Biochemist: What are the two sequences?

Structural biologist: The target is a winged helix-turn-helix transcriptional regulator from Bacillales, possibly just one domain of it: MTDIYRAIADPTRRKILSLLSRREYTQSELVDQFSISQPAVKKHIALLIEENLVSERREGRFRVYRLNQDALSEGYQKLQLEIGGLLEDKLLKLKAYVEGEQDGEDD

The starting binder is a nanobody: QVQLVESGGGLVQAGGSLRLSCAASGSISSSNIMGWYRQAPGKERELVAAITSGGETDYADSVKGRFTISRDNAKNTVYLQMNSLKPEDTAVYYCNFIDLGGRGRENGKYDYWGKGTPVTVSS

In silico complex, binder last:
């Protein structure tokens, strides 16, 4: 199960996901995109692998990372449902307020 | 689709040199790994050398110091300069292309191989 909130909480991890959405990267290529240390970038990559948003393979000695598109889509759908529920609730409360209605059923 | 055309193989005396070339054409992603593998009769295919589009290299221990991989990104061509050749280097040499674009996960194909070019090193 992907924890999309944990994965996207950090701006470095969001940038890693953005880069991988466009193509696959070697480890060196990813590290070169950031000013933080190589071990720090690797910790972020390890977290994304743990959450199943990124997978790793070997090409010779090169480590190559790619985005797990299905896992990201599933995480996005879950986020969409949760945020959509919040927006609907807010719109229903605004509608009740504008129409002069006050009840506890505007959820 | 990626097509790979190899050239430069042949027969050479021990201690001699050869230069292999491999040109890639077709749907070439700007981000890729090109390289050379070899297979001698009765043996497994093994990495010889690889180079990323950014210039990072990887060499088998058995060829370090004798072989040099390079590439021309404008021509999508990889080169293998093979010096100080030994009879143990006798094999069919295969060009390999790894597509690092996003397309691999959707069509399943990111790994392309040439037909091979034979290299024979006589003593």
């Amino acid at each position: 199960m992907t924890d999309i909130y944990r994965a996207i909480a950090d701006p470095t991890r969001r940038k890693i996901l953005s880069l991988l959405s466009r193509r696959e990267y070697t480890q060196s290529e990813l590290v070169d995109q950031f000013s933080i240390s190589q071990p720090a970038v690797k910790k972020h990559i390890a977290l994304l692998i743990e959450e199943n948003l990124v997978s790793e393979r070997r090409e010779g000695r090169f480590r190559v990372y790619r985005l797990n598109q299905d896992a990201l889509s599933e995480g996005y759908q879950k986020l969409q449902l949760e945020i959509g529920g919040l927006l609907e609730d807010k719109l229903l409360k605004l509608k009740a307020y504008v129409e002069g209605e006050q009840d506890g059923e505007d959820d | 689709q990626v097509q790979l055309v190899e050239s430069g193989g042949g027969l050479v005396q021990a201690g001699g040199s050869l230069r292999l070339s491999c040109a890639a054409s077709g749907s070439i992603s700007s981000s890729n790994i090109m390289g050379w593998y070899r297979q001698a009769p009765g043996k497994e295919r093994e990495l010889v050398a690889a180079i990323t589009s950014g210039g990072e290299t990887d060499y088998a221990d058995s060829v370090k110091g004798r072989f040099t991989i390079s590439r021309d990104n404008a021509k999508n061509t990889v080169y293998l300069q093979m010096n100080s050749l030994k009879p143990e280097d006798t094999a069919v040499y295969y060009c390999n292309f790894i597509d690092l674009g996003g397309r691999g996960r959707e069509n399943g194909k990111y790994d392309y191989w040439g037909k091979g070019t034979p290299v024979t090193v006589s003593s």

Numbering runs sequentially along each chain. All structures and outcomes here are computed, so experiments might tell a different story.

Biochemist: Where does the nanobody sit?

Structural biologist: Its CDR loops cover two target loops, one carrying Arg23 and Glu24, the other Arg61 and Phe62. They also reach the target's Ser28 in a helix, and Arg57, Glu59 and Val64 in strands.

Biochemist: The first candidate changes the nanobody's Gly54 to Asn. What happens?

Structural biologist: This CDR2 glycine has no lasting target contact. The candidate ranks worse. Asn only grazes the target's Ser28, Glu29 and Asp32, perhaps too little to repay the lost flexibility.

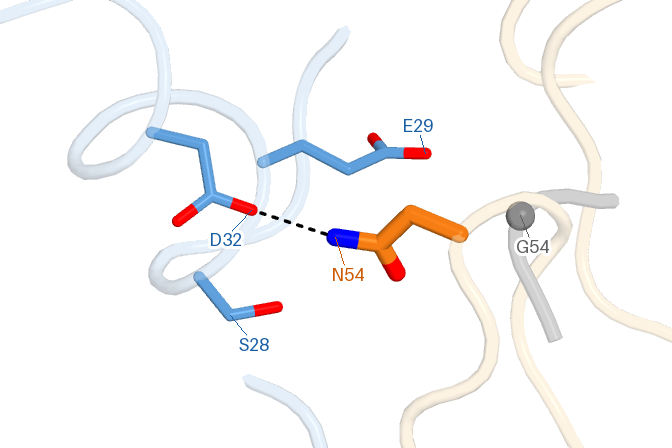
Gly54 to Asn near target Ser28, Glu29 and Asp32, with the old residue gray, the new orange and the target blue. Only one of the repeated predictions is pictured each time, with dashes for its possible hydrogen bonds; the description keeps to bonds found in a majority of the models.

Biochemist: What about Ser31 to Asn, Glu56 to Met, Gly101 to Ala and Gly102 to Pro?

Structural biologist: Ser31 in CDR1 hydrogen-bonds to target Arg23, and Glu56 in CDR2 to target Ser28 while resting on Phe62. Both CDR3 glycines skim Arg23. Predicted affinity falls sharply, and no reliable pose emerges. Lost hydrogen bonds or a stiffer loop could be responsible.

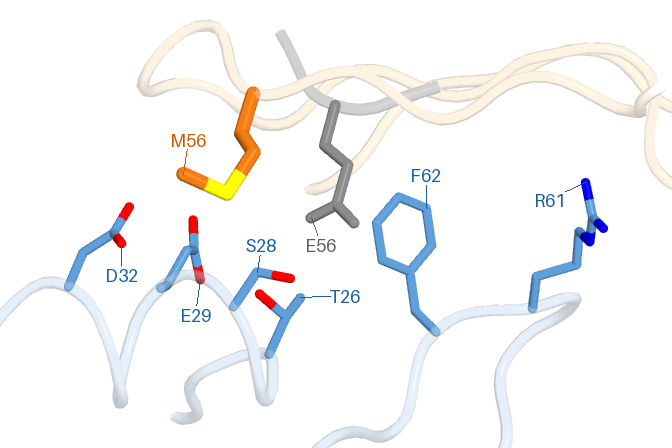
Glu56 to Met near target Ser28 and Phe62.

Biochemist: And Ser31 to Glu with Asp58 to Asn?

Structural biologist: Ser31 has its Arg23 bond. Asp58 in CDR2 lies against target Arg61 and Phe62, with a salt bridge and a hydrogen bond to Arg61. The ranking hardly moves. Glu31 forms a salt bridge with Arg23 but approaches the target's like-charged Glu29, while Asn58 keeps only the packing. Gains and losses may cancel.

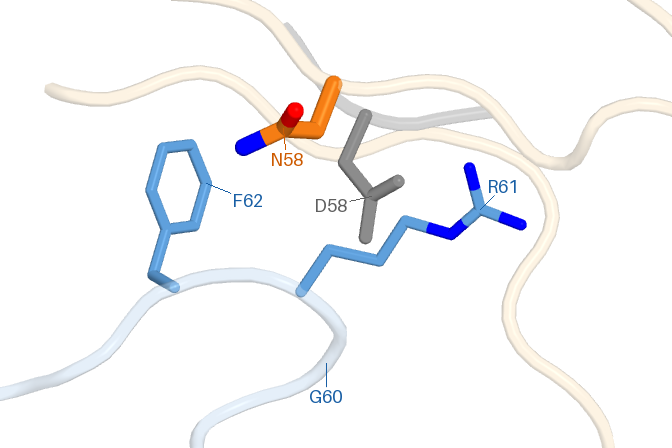
Asp58 to Asn beside target Arg61 and Phe62.

Biochemist: How does Ile98 to Thr fare?

Structural biologist: Ile98 in CDR3 leans on target Glu59. The modelled interface deteriorates. Thr adds a hydrogen bond to Glu59, but the nanobody's Asp58 loses its salt bridge. Possibly the smaller side chain fills this spot less well.

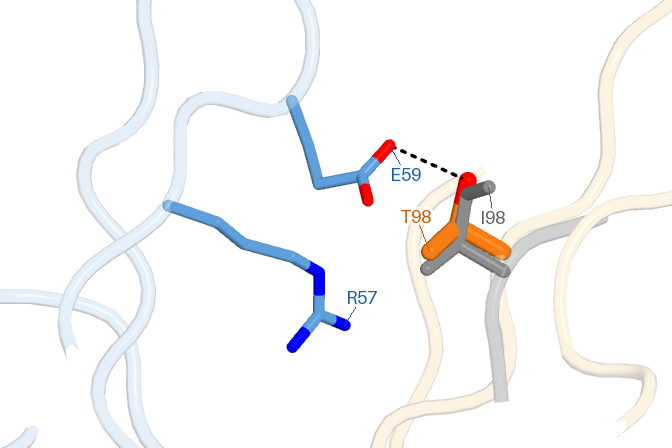
Ile98 to Thr beside target Arg57 and Glu59.

Biochemist: Take Ser31 to Lys, Ile33 to Ser, Ala50 to Gly and Tyr110 to Trp.

Structural biologist: Ser31 meets target Arg23, Ile33 in CDR1 rests on Phe62, Ala50 in CDR2 brushes that ring, and Tyr110 in CDR3 lies against Arg57. This comes out far behind in the prediction, with no dependable placement. Lys might repel Arg23, and the smaller residues might uncover Phe62.

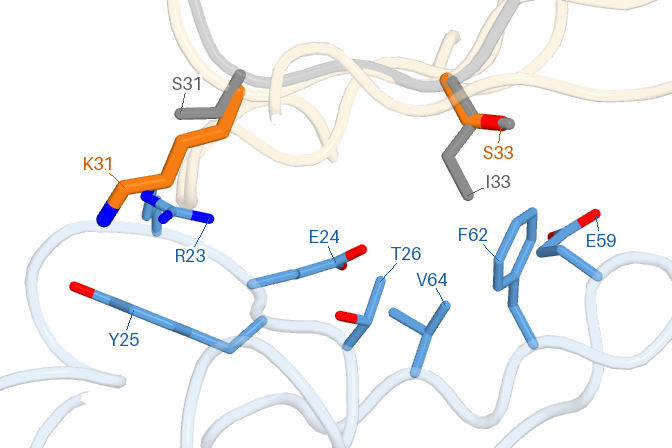
Ser31 to Lys and Ile33 to Ser, overlaid on the parent pose near target Arg23 and Phe62.

Biochemist: What of Ile33 to Phe, Glu56 to Leu, Asp99 to Phe and Gly102 to Asp?

Structural biologist: Ile33 and Glu56 flank target Phe62. In CDR3, Asp99 lightly touches target Glu24 and Arg57, and Gly102 Arg22 and Arg23. The set is predicted to weaken binding greatly, and its pose is uncertain. The added rings may crowd the interface, and Leu cannot keep the Ser28 bond.

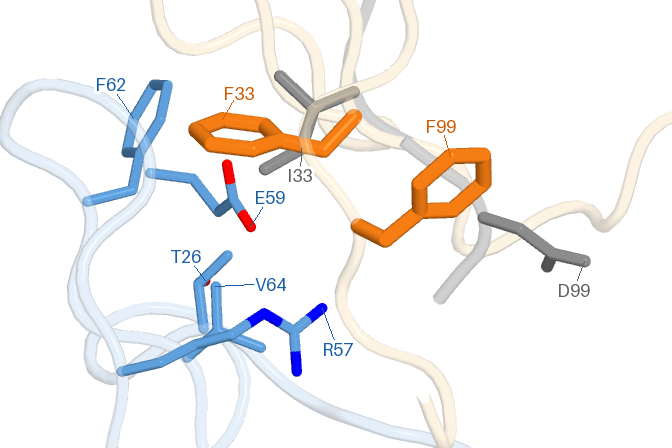
Ile33 to Phe and Asp99 to Phe, overlaid on the parent pose near target Arg57 and Phe62.

Biochemist: Then Ala50 to Val, Asp58 to Ile, Gly101 to Arg and Gly102 to Phe?

Structural biologist: Asp58 holds target Arg61, while the others only skim Phe62 or the Arg22 and Arg23 pair. It ranks far worse, without a trustworthy pose. Removing an acid and adding a base probably suits these arginines poorly, though no mutation is isolated.

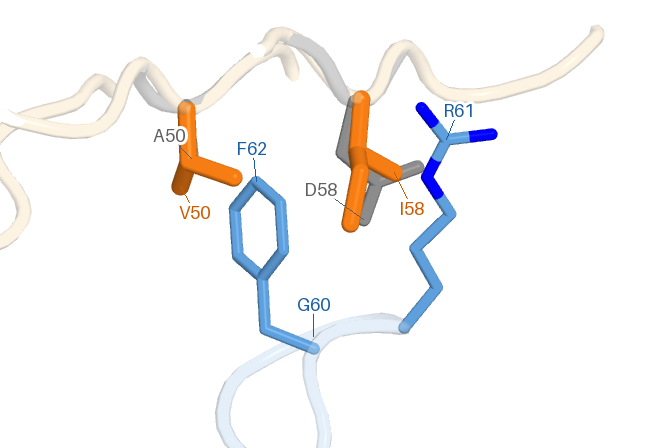
Asp58 to Ile and Ala50 to Val, overlaid on the parent pose near target Arg61 and Phe62.

Biochemist: And Gly101 to Asn alone?

Structural biologist: The glycine just reaches target Arg23. Predicted affinity falls. Asn makes the same faint contact, so the contacts offer no explanation.

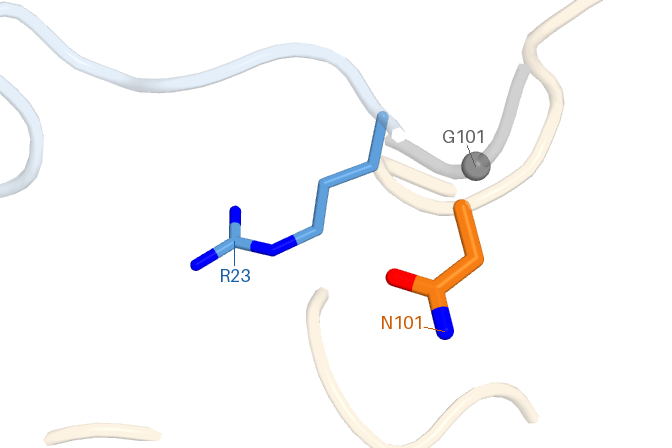
Gly101 to Asn near target Arg23.

Biochemist: How about Ser31 to Ala, Gly54 to Asn, Arg103 to His and Gly104 to Tyr?

Structural biologist: Only Ser31 has a steady partner, target Arg23. The modelled interface improves, and this candidate replaces the starting design as the parent sequence. Ala31 keeps the packing without the hydrogen bond, and Asn54 grazes target Glu29. In CDR3, His103 hydrogen-bonds to target Arg66. Tyr104 lies across the target's Leu20 to Arg23 and Arg66, hydrogen-bonding to the backbone of Leu20 and Leu67. That new patch plausibly explains the gain, especially as Asn54 alone ranks worse, but the credit cannot be divided.

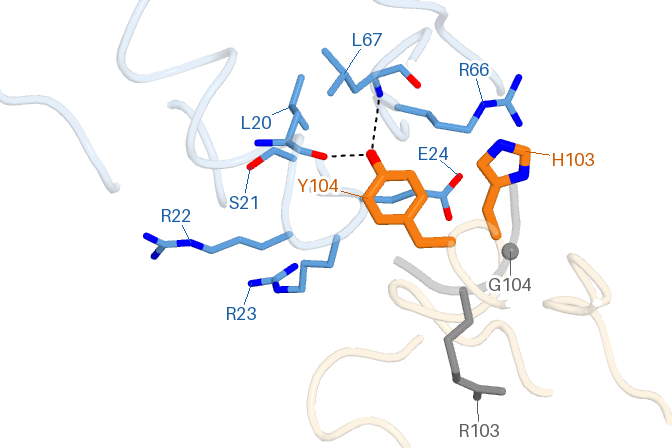
Gly104 to Tyr and Arg103 to His near target Leu20, Arg66 and Leu67, with the old binder overlaid on the new pose.

Biochemist: What does Thr52 to Lys do?

Structural biologist: Thr52 in CDR2 sits on target Phe62. The prediction is essentially level, so the parent sequence stays. Lys keeps that contact and hydrogen-bonds to target Thr26 and Ser28, but the nanobody's Tyr104 loses its packing on Arg66, perhaps offsetting this.

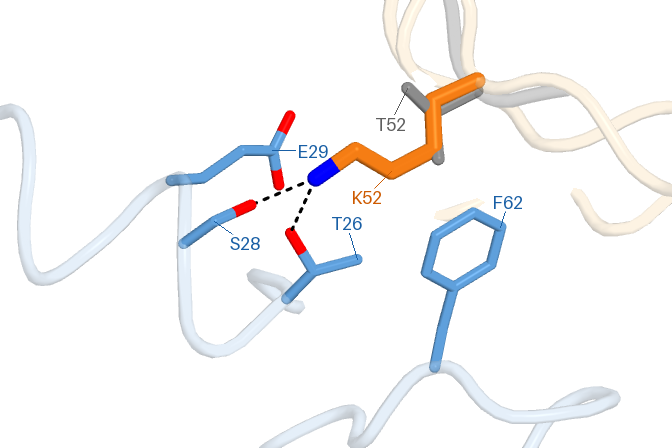
Thr52 to Lys near target Thr26, Ser28 and Phe62.

Biochemist: Consider Ala50 to Ile, Leu100 to Glu, Tyr104 to Leu and Tyr110 to Gly.

Structural biologist: Leu100 in CDR3 pairs backbones with target Glu24 and packs against it and Val64. Tyr104 fills its new patch, Tyr110 covers Arg57, and Ala50 brushes Phe62. The modelled interface deteriorates badly, leaving no convincing pose. Losing both rings and placing an acid beside Glu24 are plausible causes.

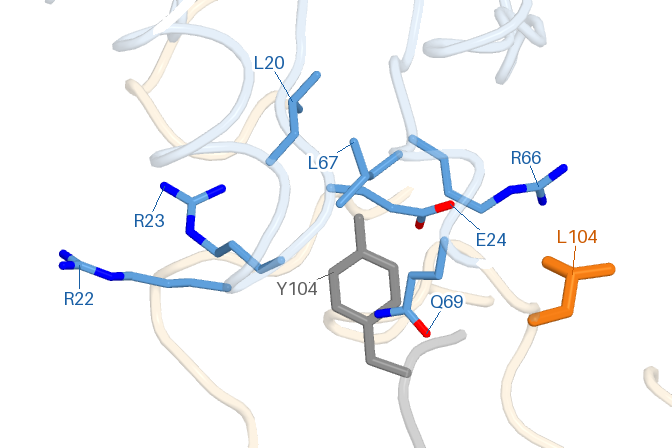
Tyr104 to Leu, overlaid on the parent pose near target Leu20, Arg66 and Leu67.

Biochemist: And His103 to Lys?

Structural biologist: His103 rests on target Arg66 and hydrogen-bonds to it. Predicted affinity is about unchanged, and His stays. Lys loses the bond but packs on both Arg66 and target Glu24, apparently an even trade.

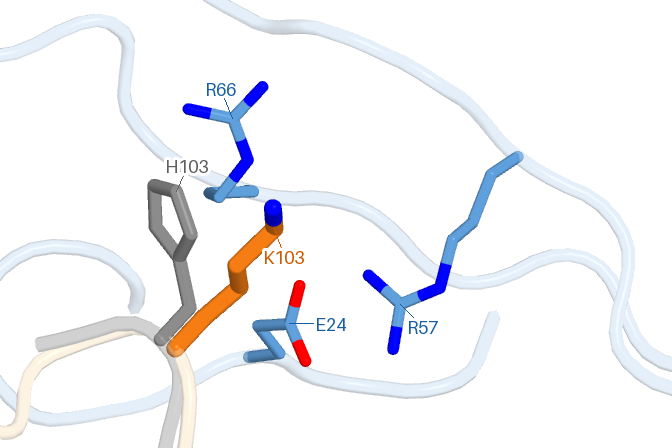
His103 to Lys near target Glu24 and Arg66.

Biochemist: What about Gly101 to Glu?

Structural biologist: Gly101 still only skims target Arg23. This comes out ahead in the prediction and becomes the parent sequence. Glu packs against Arg23. Since Asn ranks worse here, length or negative charge probably matters, although no salt bridge appears. Elsewhere, the nanobody's Tyr37 and Ala50 gain contacts with target Gly60 and Phe62, while Asp58 loses its salt bridge.

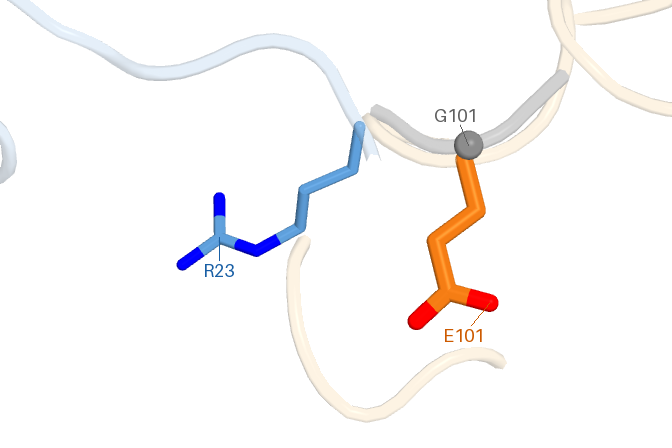
Gly101 to Glu near target Arg23.

Biochemist: How does Leu100 to Arg turn out?

Structural biologist: Leu100 lies against target Glu24, their backbones hydrogen-bonded. The mutation is predicted to weaken binding severely. Arg keeps those contacts and forms a salt bridge with target Glu29, but brings positive charge close to Arg23. That repulsion may outweigh the bridge, and the recent Tyr37 and Ala50 contacts also disappear.

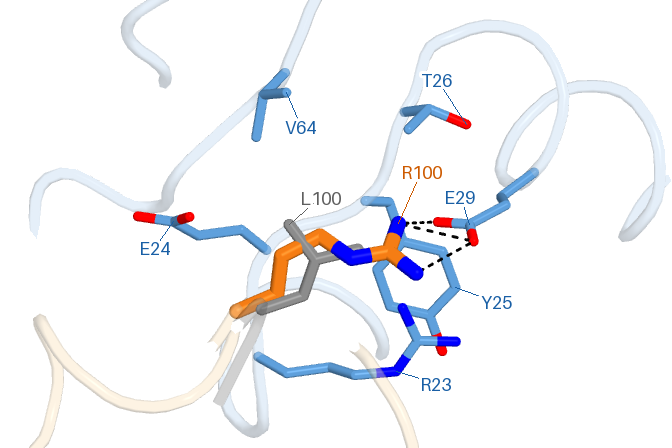
Leu100 to Arg near target Arg23, Glu24 and Glu29.

Biochemist: And Ile28 to Val with Ile98 to Lys?

Structural biologist: Ile28 in CDR1 has no stable target contact, and Ile98 leans on target Glu59. Predicted affinity rises, and both mutations enter the parent sequence. Val28 stays clear, while Lys98 keeps the packing and adds a salt bridge to Glu59. The nanobody's Tyr110 now hydrogen-bonds to Arg57 and Glu59, though some contacts with target Gly60 and Arg61 go. Lys, offering reach and charge that Thr lacks, is the likelier contributor, but it is not isolated.

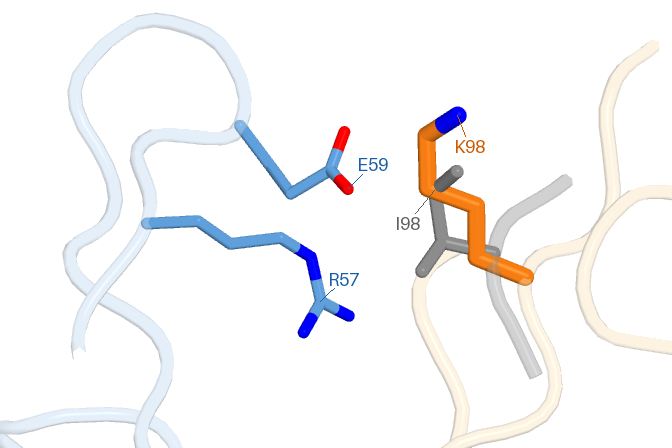
Ile98 to Lys beside target Arg57 and Glu59.

Biochemist: What about Ala31 to Glu, Ile33 to His, Asn54 to Arg and His103 to Lys?

Structural biologist: Ala31 touches target Arg23 and Ile33 Phe62. Asn54 now hydrogen-bonds to target Ser28, and His103 to Glu24 while resting on Arg66. The candidate ranks far worse and cannot be placed with confidence. Glu31 and Lys103 each appear in earlier level candidates, so suspicion leans toward His33 or Arg54.

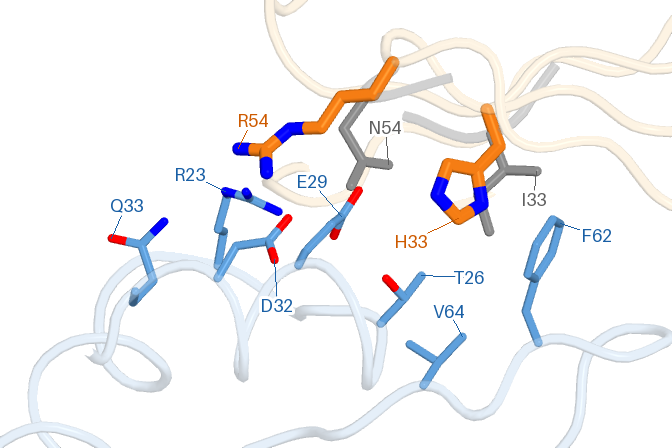
Asn54 to Arg and Ile33 to His, overlaid on the parent pose near target Glu29, Asp32 and Phe62.

Biochemist: Which design is best overall?

Structural biologist: The one carrying Val28, Ala31, Asn54, Lys98, Glu101, His103 and Tyr104. It ranks far better than the start, with a confidently predicted interface: QVQLVESGGGLVQAGGSLRLSCAASGSVSSANIMGWYRQAPGKERELVAAITSNGETDYADSVKGRFTISRDNAKNTVYLQMNSLKPEDTAVYYCNFKDLEGHYRENGKYDYWGKGTPVTVSS

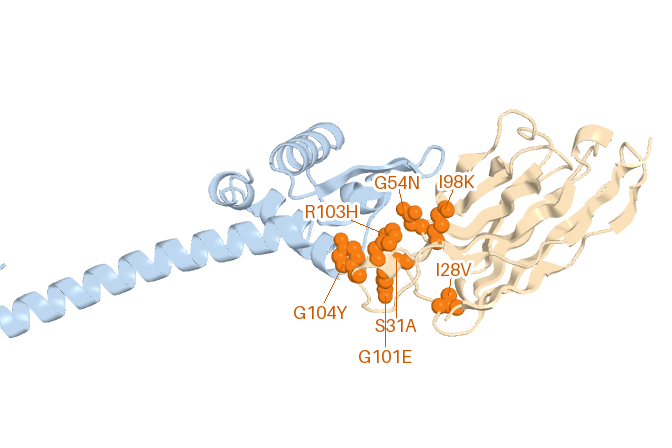
The final complex, with the target pale blue, the nanobody pale orange and changed side chains as orange spheres.

Biochemist: So what does this target want from a binder?

Structural biologist: The predictions favor a CDR3 with Lys98 against target Glu59, Leu100 along Glu24, Glu101 against Arg23, and Tyr110 bonding to Arg57 and Glu59. Tyr104 offers a ring to lie along the target's Leu20 to Glu24 and a polar group for its backbone, while position 103 accepts His or Lys. Around target Phe62, the best design keeps the nanobody's Ile33, Thr52, Glu56 and Asp58, with Asn54 and Glu56 bonding to target Ser28.

The predictions disfavor Arg at nanobody position 100, Thr at 98 and Asn at 101. Replacing Ile33 or Glu56, or adding positive charge near target Arg23 at 31 or 101, also looks risky, though that evidence comes only from combined mutations. An extra hydrogen bond or salt bridge does not by itself ensure a better ranking.